User: A lone arginine stands on a helix of my target's binding site, beside strands rich in nonpolar side chains. The target is a MoaD/ThiS family protein from Candidatus Bathyarchaeota archaeon.

Target sequence: MSVTVKFVGSLRNLTGRGRITLKVDGEKALKEIIDMIIKDFPKTNVLLDPELKNPKPNTLIIVNEKEISVLNGLETIIKDGDEIVFVPVSHGG

Starting 90-residue minibinder: MNKEEAKKAAKEVIGELSDTVIRFLISVVLVGPGIKDKEDQEELKDIAIKLLGYRIEQYDKEIAKDFKELMKSISFKEFVDVLADMLGLN

Predicted structure:
Amino acid sequence: MSVTVKFVGSLRNLTGRGRITLKVDGEKALKEIIDMIIKDFPKTNVLLDPELKNPKPNTLIIVNEKEISVLNGLETIIKDGDEIVFVPVSHGG
Amino acid sequence: MNKEEAKKAAKEVIGELSDTVIRFLISVVLVGPGIKDKEDQEELKDIAIKLLGYRIEQYDKEIAKDFKELMKSISFKEFVDVLADMLGLN
Repeated sequence: MSVTVKFVGSLRNLTGRGRITLKVDGEKALKEIIDMIIKDFPKTNVLLDPELKNPKPNTLIIVNEKEISVLNGLETIIKDGDEIVFVPVSHGG
Repeated sequence: MNKEEAKKAAKEVIGELSDTVIRFLISVVLVGPGIKDKEDQEELKDIAIKLLGYRIEQYDKEIAKDFKELMKSISFKEFVDVLADMLGLN
């Protein structure tokens, strides 16, 4: 399956790309997609790694124009043709 | 729809936004004025409009349509000012 990933702000700088296409064998949970991205772009782990378990999430994640809290969070199933947008959120609040 | 109507529509849904979405919107207000690249400005604005528009749409599709059209029509600087007011940051 084919999934479009967009990187916004500092993630664009860390990956050197605004957008990539991932080729994935079958449907995957968003967490698994994130693990694949970190393997390809290890410096993104500070913004993308769910195991860091920061008291506040550091990255806004949008799947097909819906923020993941209205879906299944990191367990959201990613399907063929989906678009995932990662937007770093500055430390605020 | 005018700016005051748009602010009212957004305020009706702010309490339903996730903590991460709220922090993103706050960051647009605080960090946005320092961004000079117009593509970066439009990218942040587009994301913010879609996130707010989706929540408004759950109540009224025509209000959401009018909200998105108005917010897209104003400059990034004006958008940041309107967003700050929606969030109570001014």

How do the two meet?

Model: Every structure and binding outcome here is a computed prediction, not a measurement. The binder's helices 2 and 3 lie against target Val8, Leu60, Ile62 and Val87, with polar contacts to Arg12, Glu65 and Glu67 around them. Each candidate carries mutations in the binder and is compared with the working design, the best so far.

User: With Arg23 to Leu and Val31 to Gln, both in helix 2, is binding predicted to be more or less avid?

Model: About equally avid, so the working design stays. Arg23 hydrogen-bonds to the backbone of target Pro57, while leucine only grazes Val89. Either residue at 31 just brushes target Ser90. That hydrogen bond seems dispensable here.

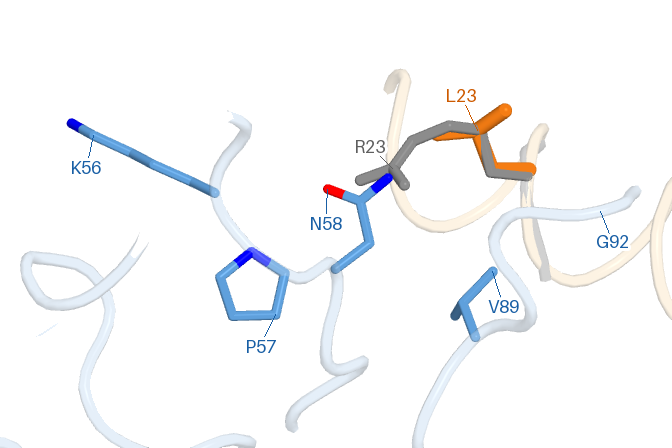
Arg23 to Leu near target Pro57 and Val89, with the old side chain gray, the new one orange and target residues blue. Each close-up shows one of several predicted models, with close polar atoms joined by dashes; some don't hold up in repeat predictions, and the text doesn't count them.

User: Are Glu43 to His and Ile47 to Tyr, in helix 3, an improvement or a regression?

Model: A large predicted regression, with no reliable placement of the binder. Both original residues rest against target Val8, and Glu43 forms a salt bridge with Arg12. Lost charge or added bulk could be responsible.

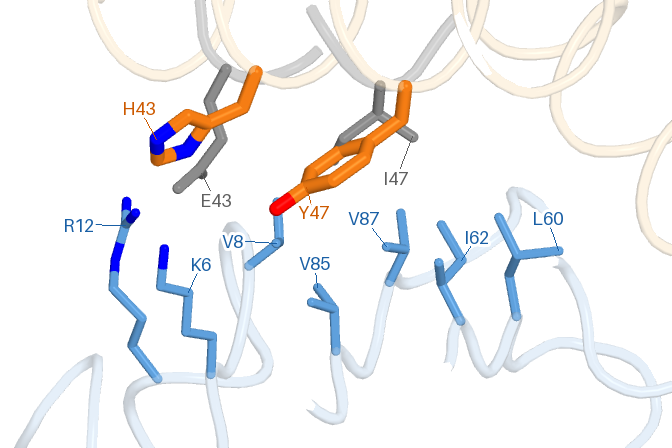
Glu43 to His and Ile47 to Tyr near target Val8 and Arg12.

User: Would Leu51 to Tyr, in helix 3, hurt how the binder sticks?

Model: Yes, it's predicted to hurt badly, leaving the binding arrangement uncertain. Leu51 sits against target Ile62, where a larger ring with a polar hydroxyl probably fits poorly.

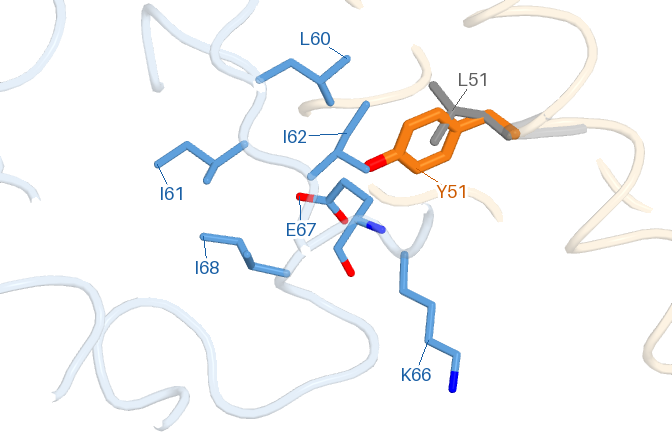
Leu51 to Tyr, overlaid on the working design's pose, near target Leu60, Ile62 and Glu67.

User: Is binding preserved, improved or reduced after Phe24 to Leu, in helix 2?

Model: Sharply reduced in the prediction, and no dependable complex emerges. Phe24 covers target Leu60 and Val87, a nonpolar patch that leucine may be too small to span.

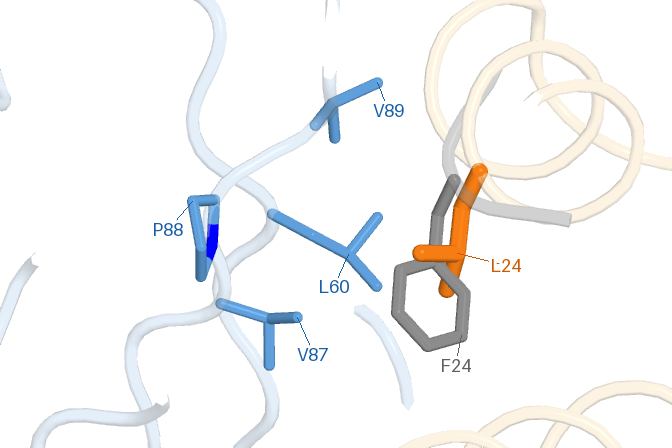
Phe24 to Leu near target Leu60 and Val87.

User: Does Thr20 to Ile, also in helix 2, tighten or loosen the modelled complex?

Model: It tightens the modelled complex, and this becomes the working design. Threonine touches target Leu60, while isoleucine also reaches Asn58, Thr59, Glu67 and Val89. Binder Leu51 gains contact with Glu67 too. Trading a hydroxyl for more hydrocarbon appears to fill this spot better.

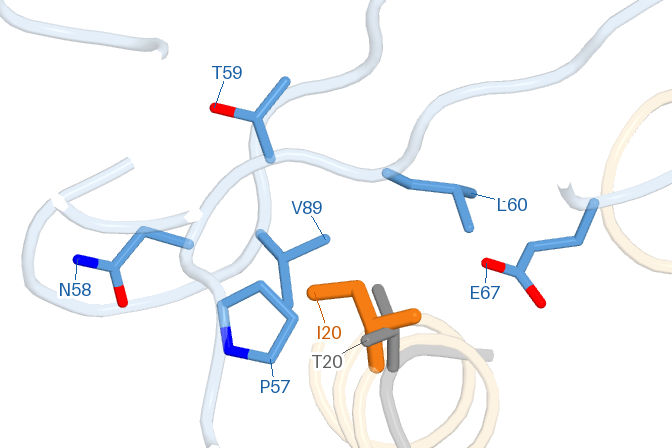
Thr20 to Ile among target Asn58, Thr59, Leu60, Glu67 and Val89.

User: Does Lys68 to Arg, in helix 4, make binding more or less avid?

Model: It is expected to be about equally avid, and the mutation is not kept. Neither side chain makes lasting contact with the target, and the positive charge is unchanged.

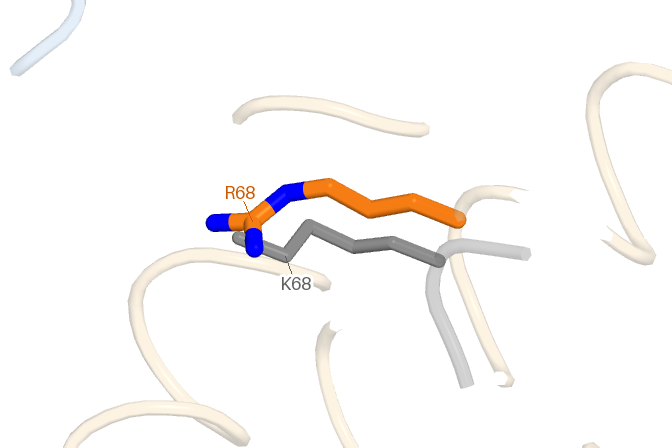
Lys68 to Arg, with no target residue close enough to draw.

User: Is Tyr54 to Glu, in helix 3, a step forward or back?

Model: Neither; it is predicted to perform on par, so tyrosine stays. Tyr54 leans on target Lys66 and Val70. Glutamate keeps only Lys66, and binder Leu51 loses touch with Glu67. The ring seems unnecessary, perhaps because an acid also suits a neighboring lysine.

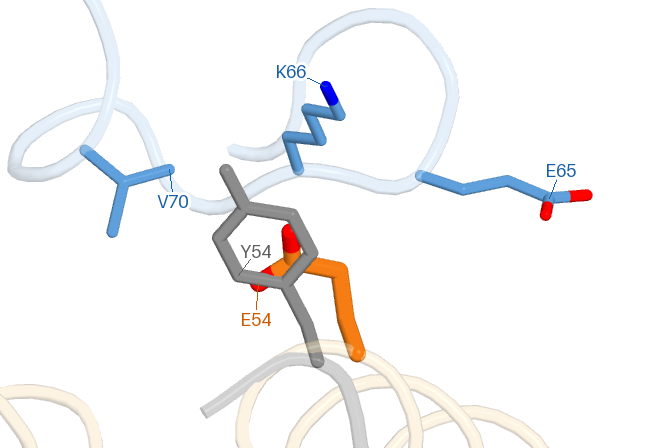
Tyr54 to Glu near target Lys66 and Val70.

User: Would Glu43 to Tyr with Arg55 to Lys, both in helix 3, harm binding?

Model: Yes, severely, by the prediction. In the working design, Glu43 touches target Val8 and forms salt bridges with Lys6 and Arg12. Tyrosine lies against Lys6, Val8 and Val85 but cannot pair charges. Position 55 skims target Val70 either way, so the lost bridges are the likelier cause, though neither mutation is tested alone.

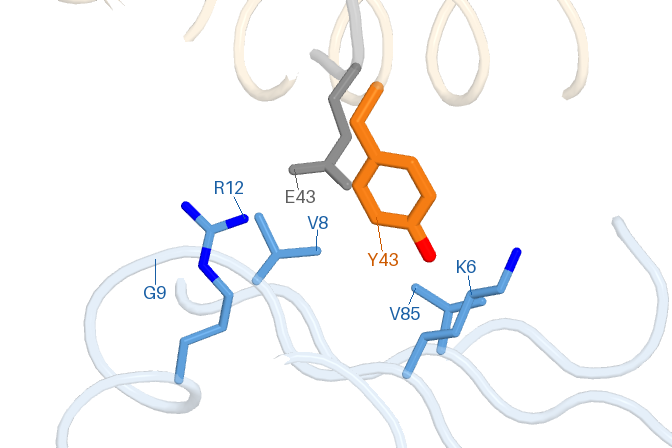
Glu43 to Tyr near target Lys6, Val8, Arg12 and Val85.

User: With Ile20 in place, does Phe24 to Leu preserve, improve or reduce binding?

Model: It reduces predicted binding. Leucine keeps target Leu60 but exchanges Val87 for Val89, and binder Leu51 loses its contact with Glu67. The ring's reach to Val87 appears to matter.

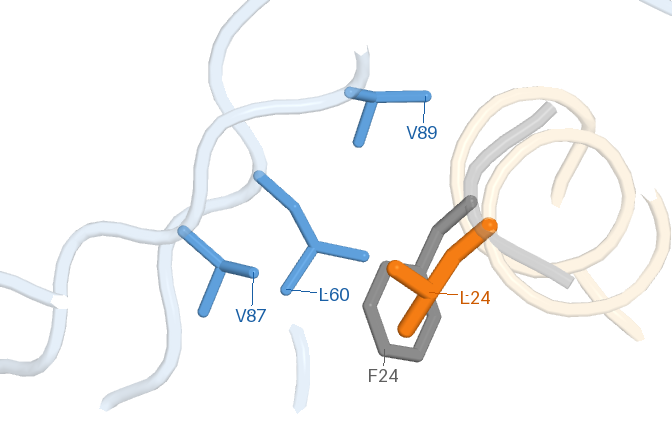
Phe24 to Leu near target Leu60, Val87 and Val89.

User: Do Phe24 to Val and Tyr54 to Asp together tighten or loosen the complex?

Model: They loosen it greatly in the model, which finds no convincing fit. Phe24 normally meets target Leu60 and Val87, and Tyr54 meets Lys66 and Val70. Since leucine already falls short at 24 and glutamate is tolerated at 54, the small valine is the stronger suspect, but aspartate may contribute.

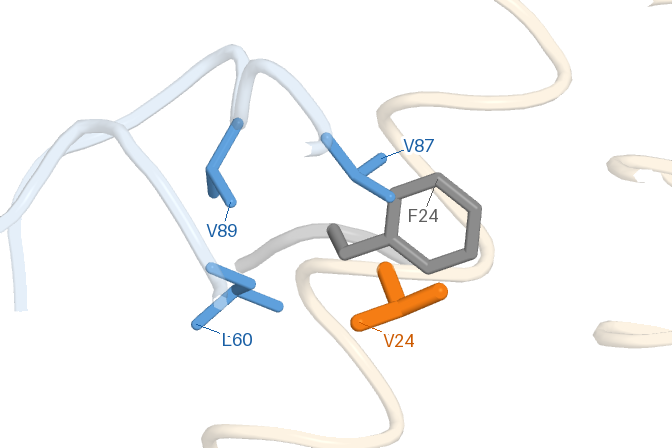
Phe24 to Val near target Leu60, Val87 and Val89.

User: With Asp40 to Glu in helix 3 and Ala64 to Gly in helix 4, does the binder hold more or less avidly?

Model: More avidly, as predicted, and both mutations enter the working design. Asp40's salt bridge with target Arg12 gives way to a faint touch between Glu40 and Gly9, while position 64 has no stable target contact before or after. Binder Glu43 loses target Val8, and binder Arg23 settles against target Lys56 despite their like charges. These contacts don't explain the gain, and neither mutation can be credited alone.

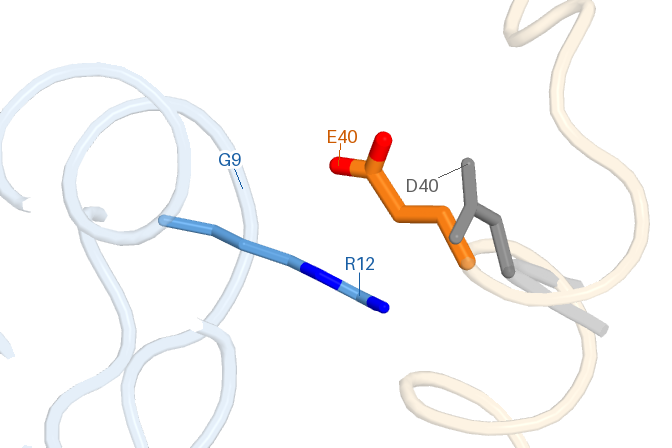
Asp40 to Glu near target Gly9 and Arg12.

User: Is Ile20 to Leu an improvement or a regression?

Model: A predicted regression. Leucine keeps target Asn58, Leu60 and Val89 and adds Pro57, but loses Thr59 and Glu67. The hydrogen bond from binder Ser18 to Glu67 also disappears. The two side chains are isomers, so where they branch probably decides the fit.

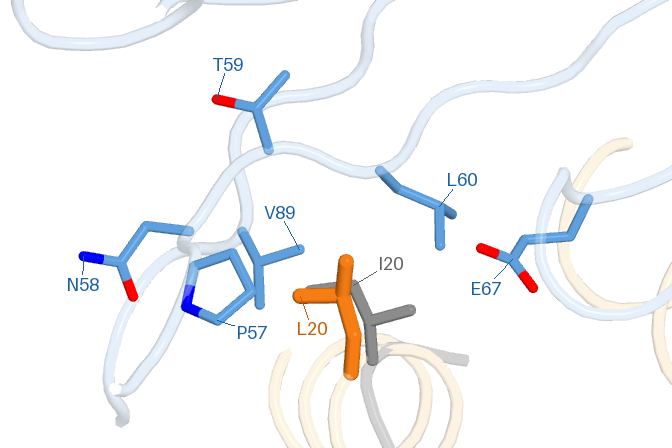
Ile20 to Leu near target Pro57, Thr59, Leu60 and Glu67.

User: Would Leu51 to Phe weaken the binder's grip?

Model: Yes, the predicted loss is large. The ring keeps target Ile62 and adds Leu60 and Glu67, and binder Asp37 gains a salt bridge with Arg12, but binder Ile20 loses Asn58. The extra bulk may shift the binder despite the new contacts. It also suggests that tyrosine's hydroxyl is not its only problem here.

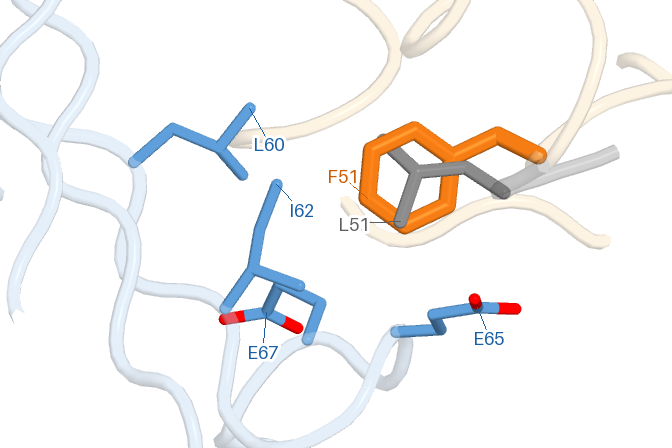
Leu51 to Phe near target Leu60, Ile62 and Glu67.

User: Now that Glu40 and Gly64 are present, is binding preserved, improved or reduced by Phe24 to Leu?

Model: Greatly reduced, according to the model. Leucine retains target Leu60 and Val89 but again misses Val87. Binder Glu43 and Ile47 gain contact with target Val8, and Glu40 with Gly9, while Ile20 loses Asn58 and Arg23 leaves Lys56. The binder seems to rock toward helix 3 without making up for the ring.

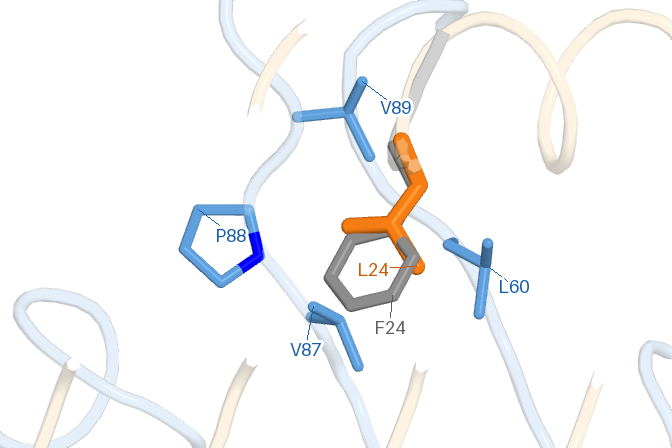
Phe24 to Leu beside target Leu60, Val87, Pro88 and Val89.

User: Does Ile20 to Phe make the complex tighter or looser?

Model: Much looser in the prediction, with no trustworthy docking. Isoleucine nestles among target Asn58, Thr59, Leu60, Glu67 and Val89, a space probably too tight for a rigid ring.

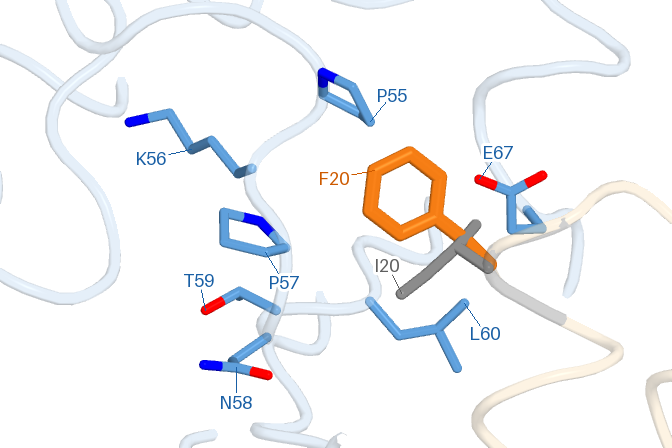
Ile20 to Phe near target Asn58, Thr59, Leu60 and Glu67.

User: Take Ser18 to Ile, in the loop before helix 2, together with Glu40 to Leu. Is binding more or less avid?

Model: It is predicted to be far less avid. Ser18 hydrogen-bonds to target Glu67, whereas isoleucine only grazes Glu67 and Ser69. Leu40 brushes target Val8 as well as Gly9. Binder Ile47 gains target Ile62, and Arg23's charge moves away from Lys56. The missing hydrogen bond is a plausible cause, though losing the acid at 40 could also count.

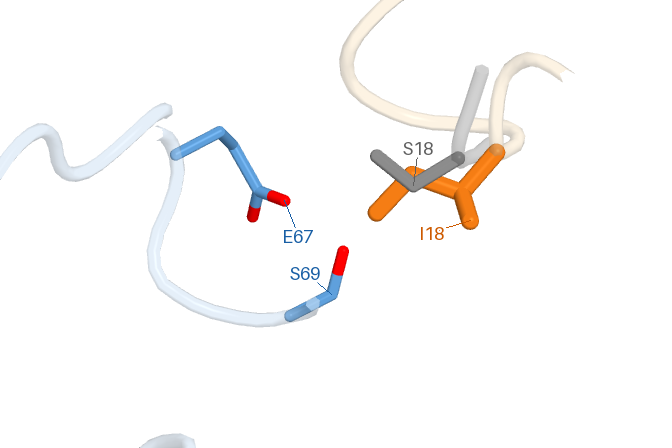
Ser18 to Ile near target Glu67 and Ser69.

User: Do Glu39 to Ile and Lys50 to Ala, in helix 3, amount to an improvement or a regression?

Model: A regression in computed binding. Lys50 lies along target Glu65 and forms a salt bridge with it, while alanine hardly reaches it. Glu39 has no lasting target contact, and isoleucine merely skims Arg12. Binder Ile47 gains target Ile62 and Leu51 gains Leu60, but Arg23 leaves Lys56. The lost bridge is the likelier cause, although the mutations aren't separated.

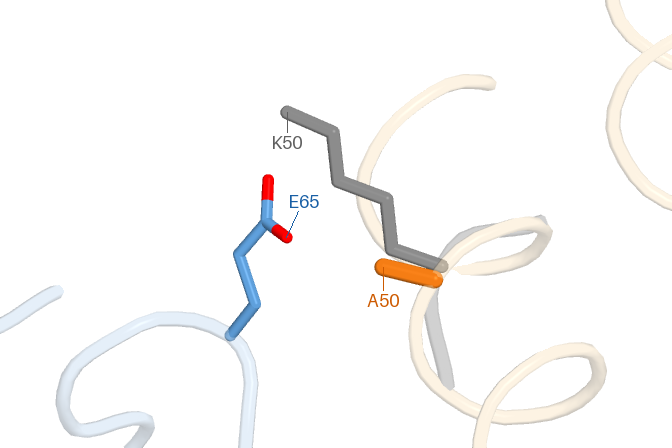
Lys50 to Ala near target Glu65.

User: Would Glu39 to Tyr with Leu51 to Arg hurt binding?

Model: Yes, it's predicted to hurt greatly, and the binder finds no settled position. Glu39 makes no regular contact with the target, whereas Leu51 rests on its Ile62. A long, charged arginine would suit that nonpolar spot poorly, though Tyr39 may share the blame.

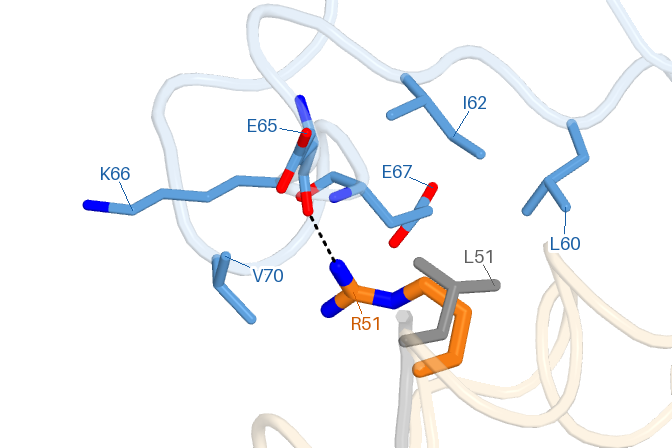
Leu51 to Arg near target Ile62, Glu65 and Glu67.

User: Is binding preserved, improved or reduced following Ser18 to Arg?

Model: Strongly reduced in the prediction. Arginine might seem a natural partner for target Glu67, but it lies against Ser69 instead, and serine's hydrogen bond is gone. Binder Arg23 also leaves target Lys56. A short hydrogen-bond donor seems to suit this position.

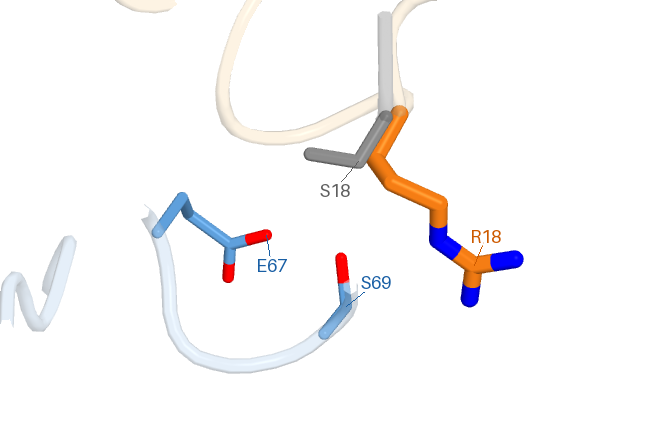
Ser18 to Arg near target Glu67 and Ser69.

User: Which design comes out best overall?

Model: The one carrying Thr20 to Ile, Asp40 to Glu and Ala64 to Gly. It is predicted to bind far better than the start, with a confidently modelled interface.

Final sequence: MNKEEAKKAAKEVIGELSDIVIRFLISVVLVGPGIKDKEEQEELKDIAIKLLGYRIEQYDKEIGKDFKELMKSISFKEFVDVLADMLGLN

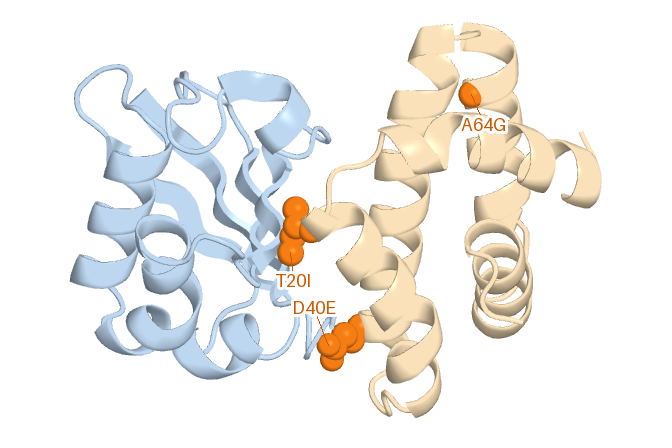
The whole final complex, with the target pale blue, the binder pale orange and side chains that differ from the start as orange spheres.

User: What does this target want from a binder?

Model: The predictions favor a closely fitted nonpolar center: isoleucine at binder position 20 against target Leu60 and the nearby loops, phenylalanine at 24 across Leu60, Val87 and Val89, and leucine at 51 on Ile62.

Around it, they favor a small hydrogen-bond donor, Ser18, facing target Glu67. They also favor complementary charges, with Glu43 facing target Lys6 and Arg12 and Lys50 facing target Glu65, although that evidence comes from paired mutations. Glu40 and Gly64 help as a pair for unclear reasons, while binder positions 23, 31, 54 and 68 tolerate the substitutions tried.

They argue against rings at 20 or 51, leucine at 20, smaller side chains at 24, bulky ones at 18, and giving up the charges at 43 or 50. Extra contacts are not enough if they disturb the central fit.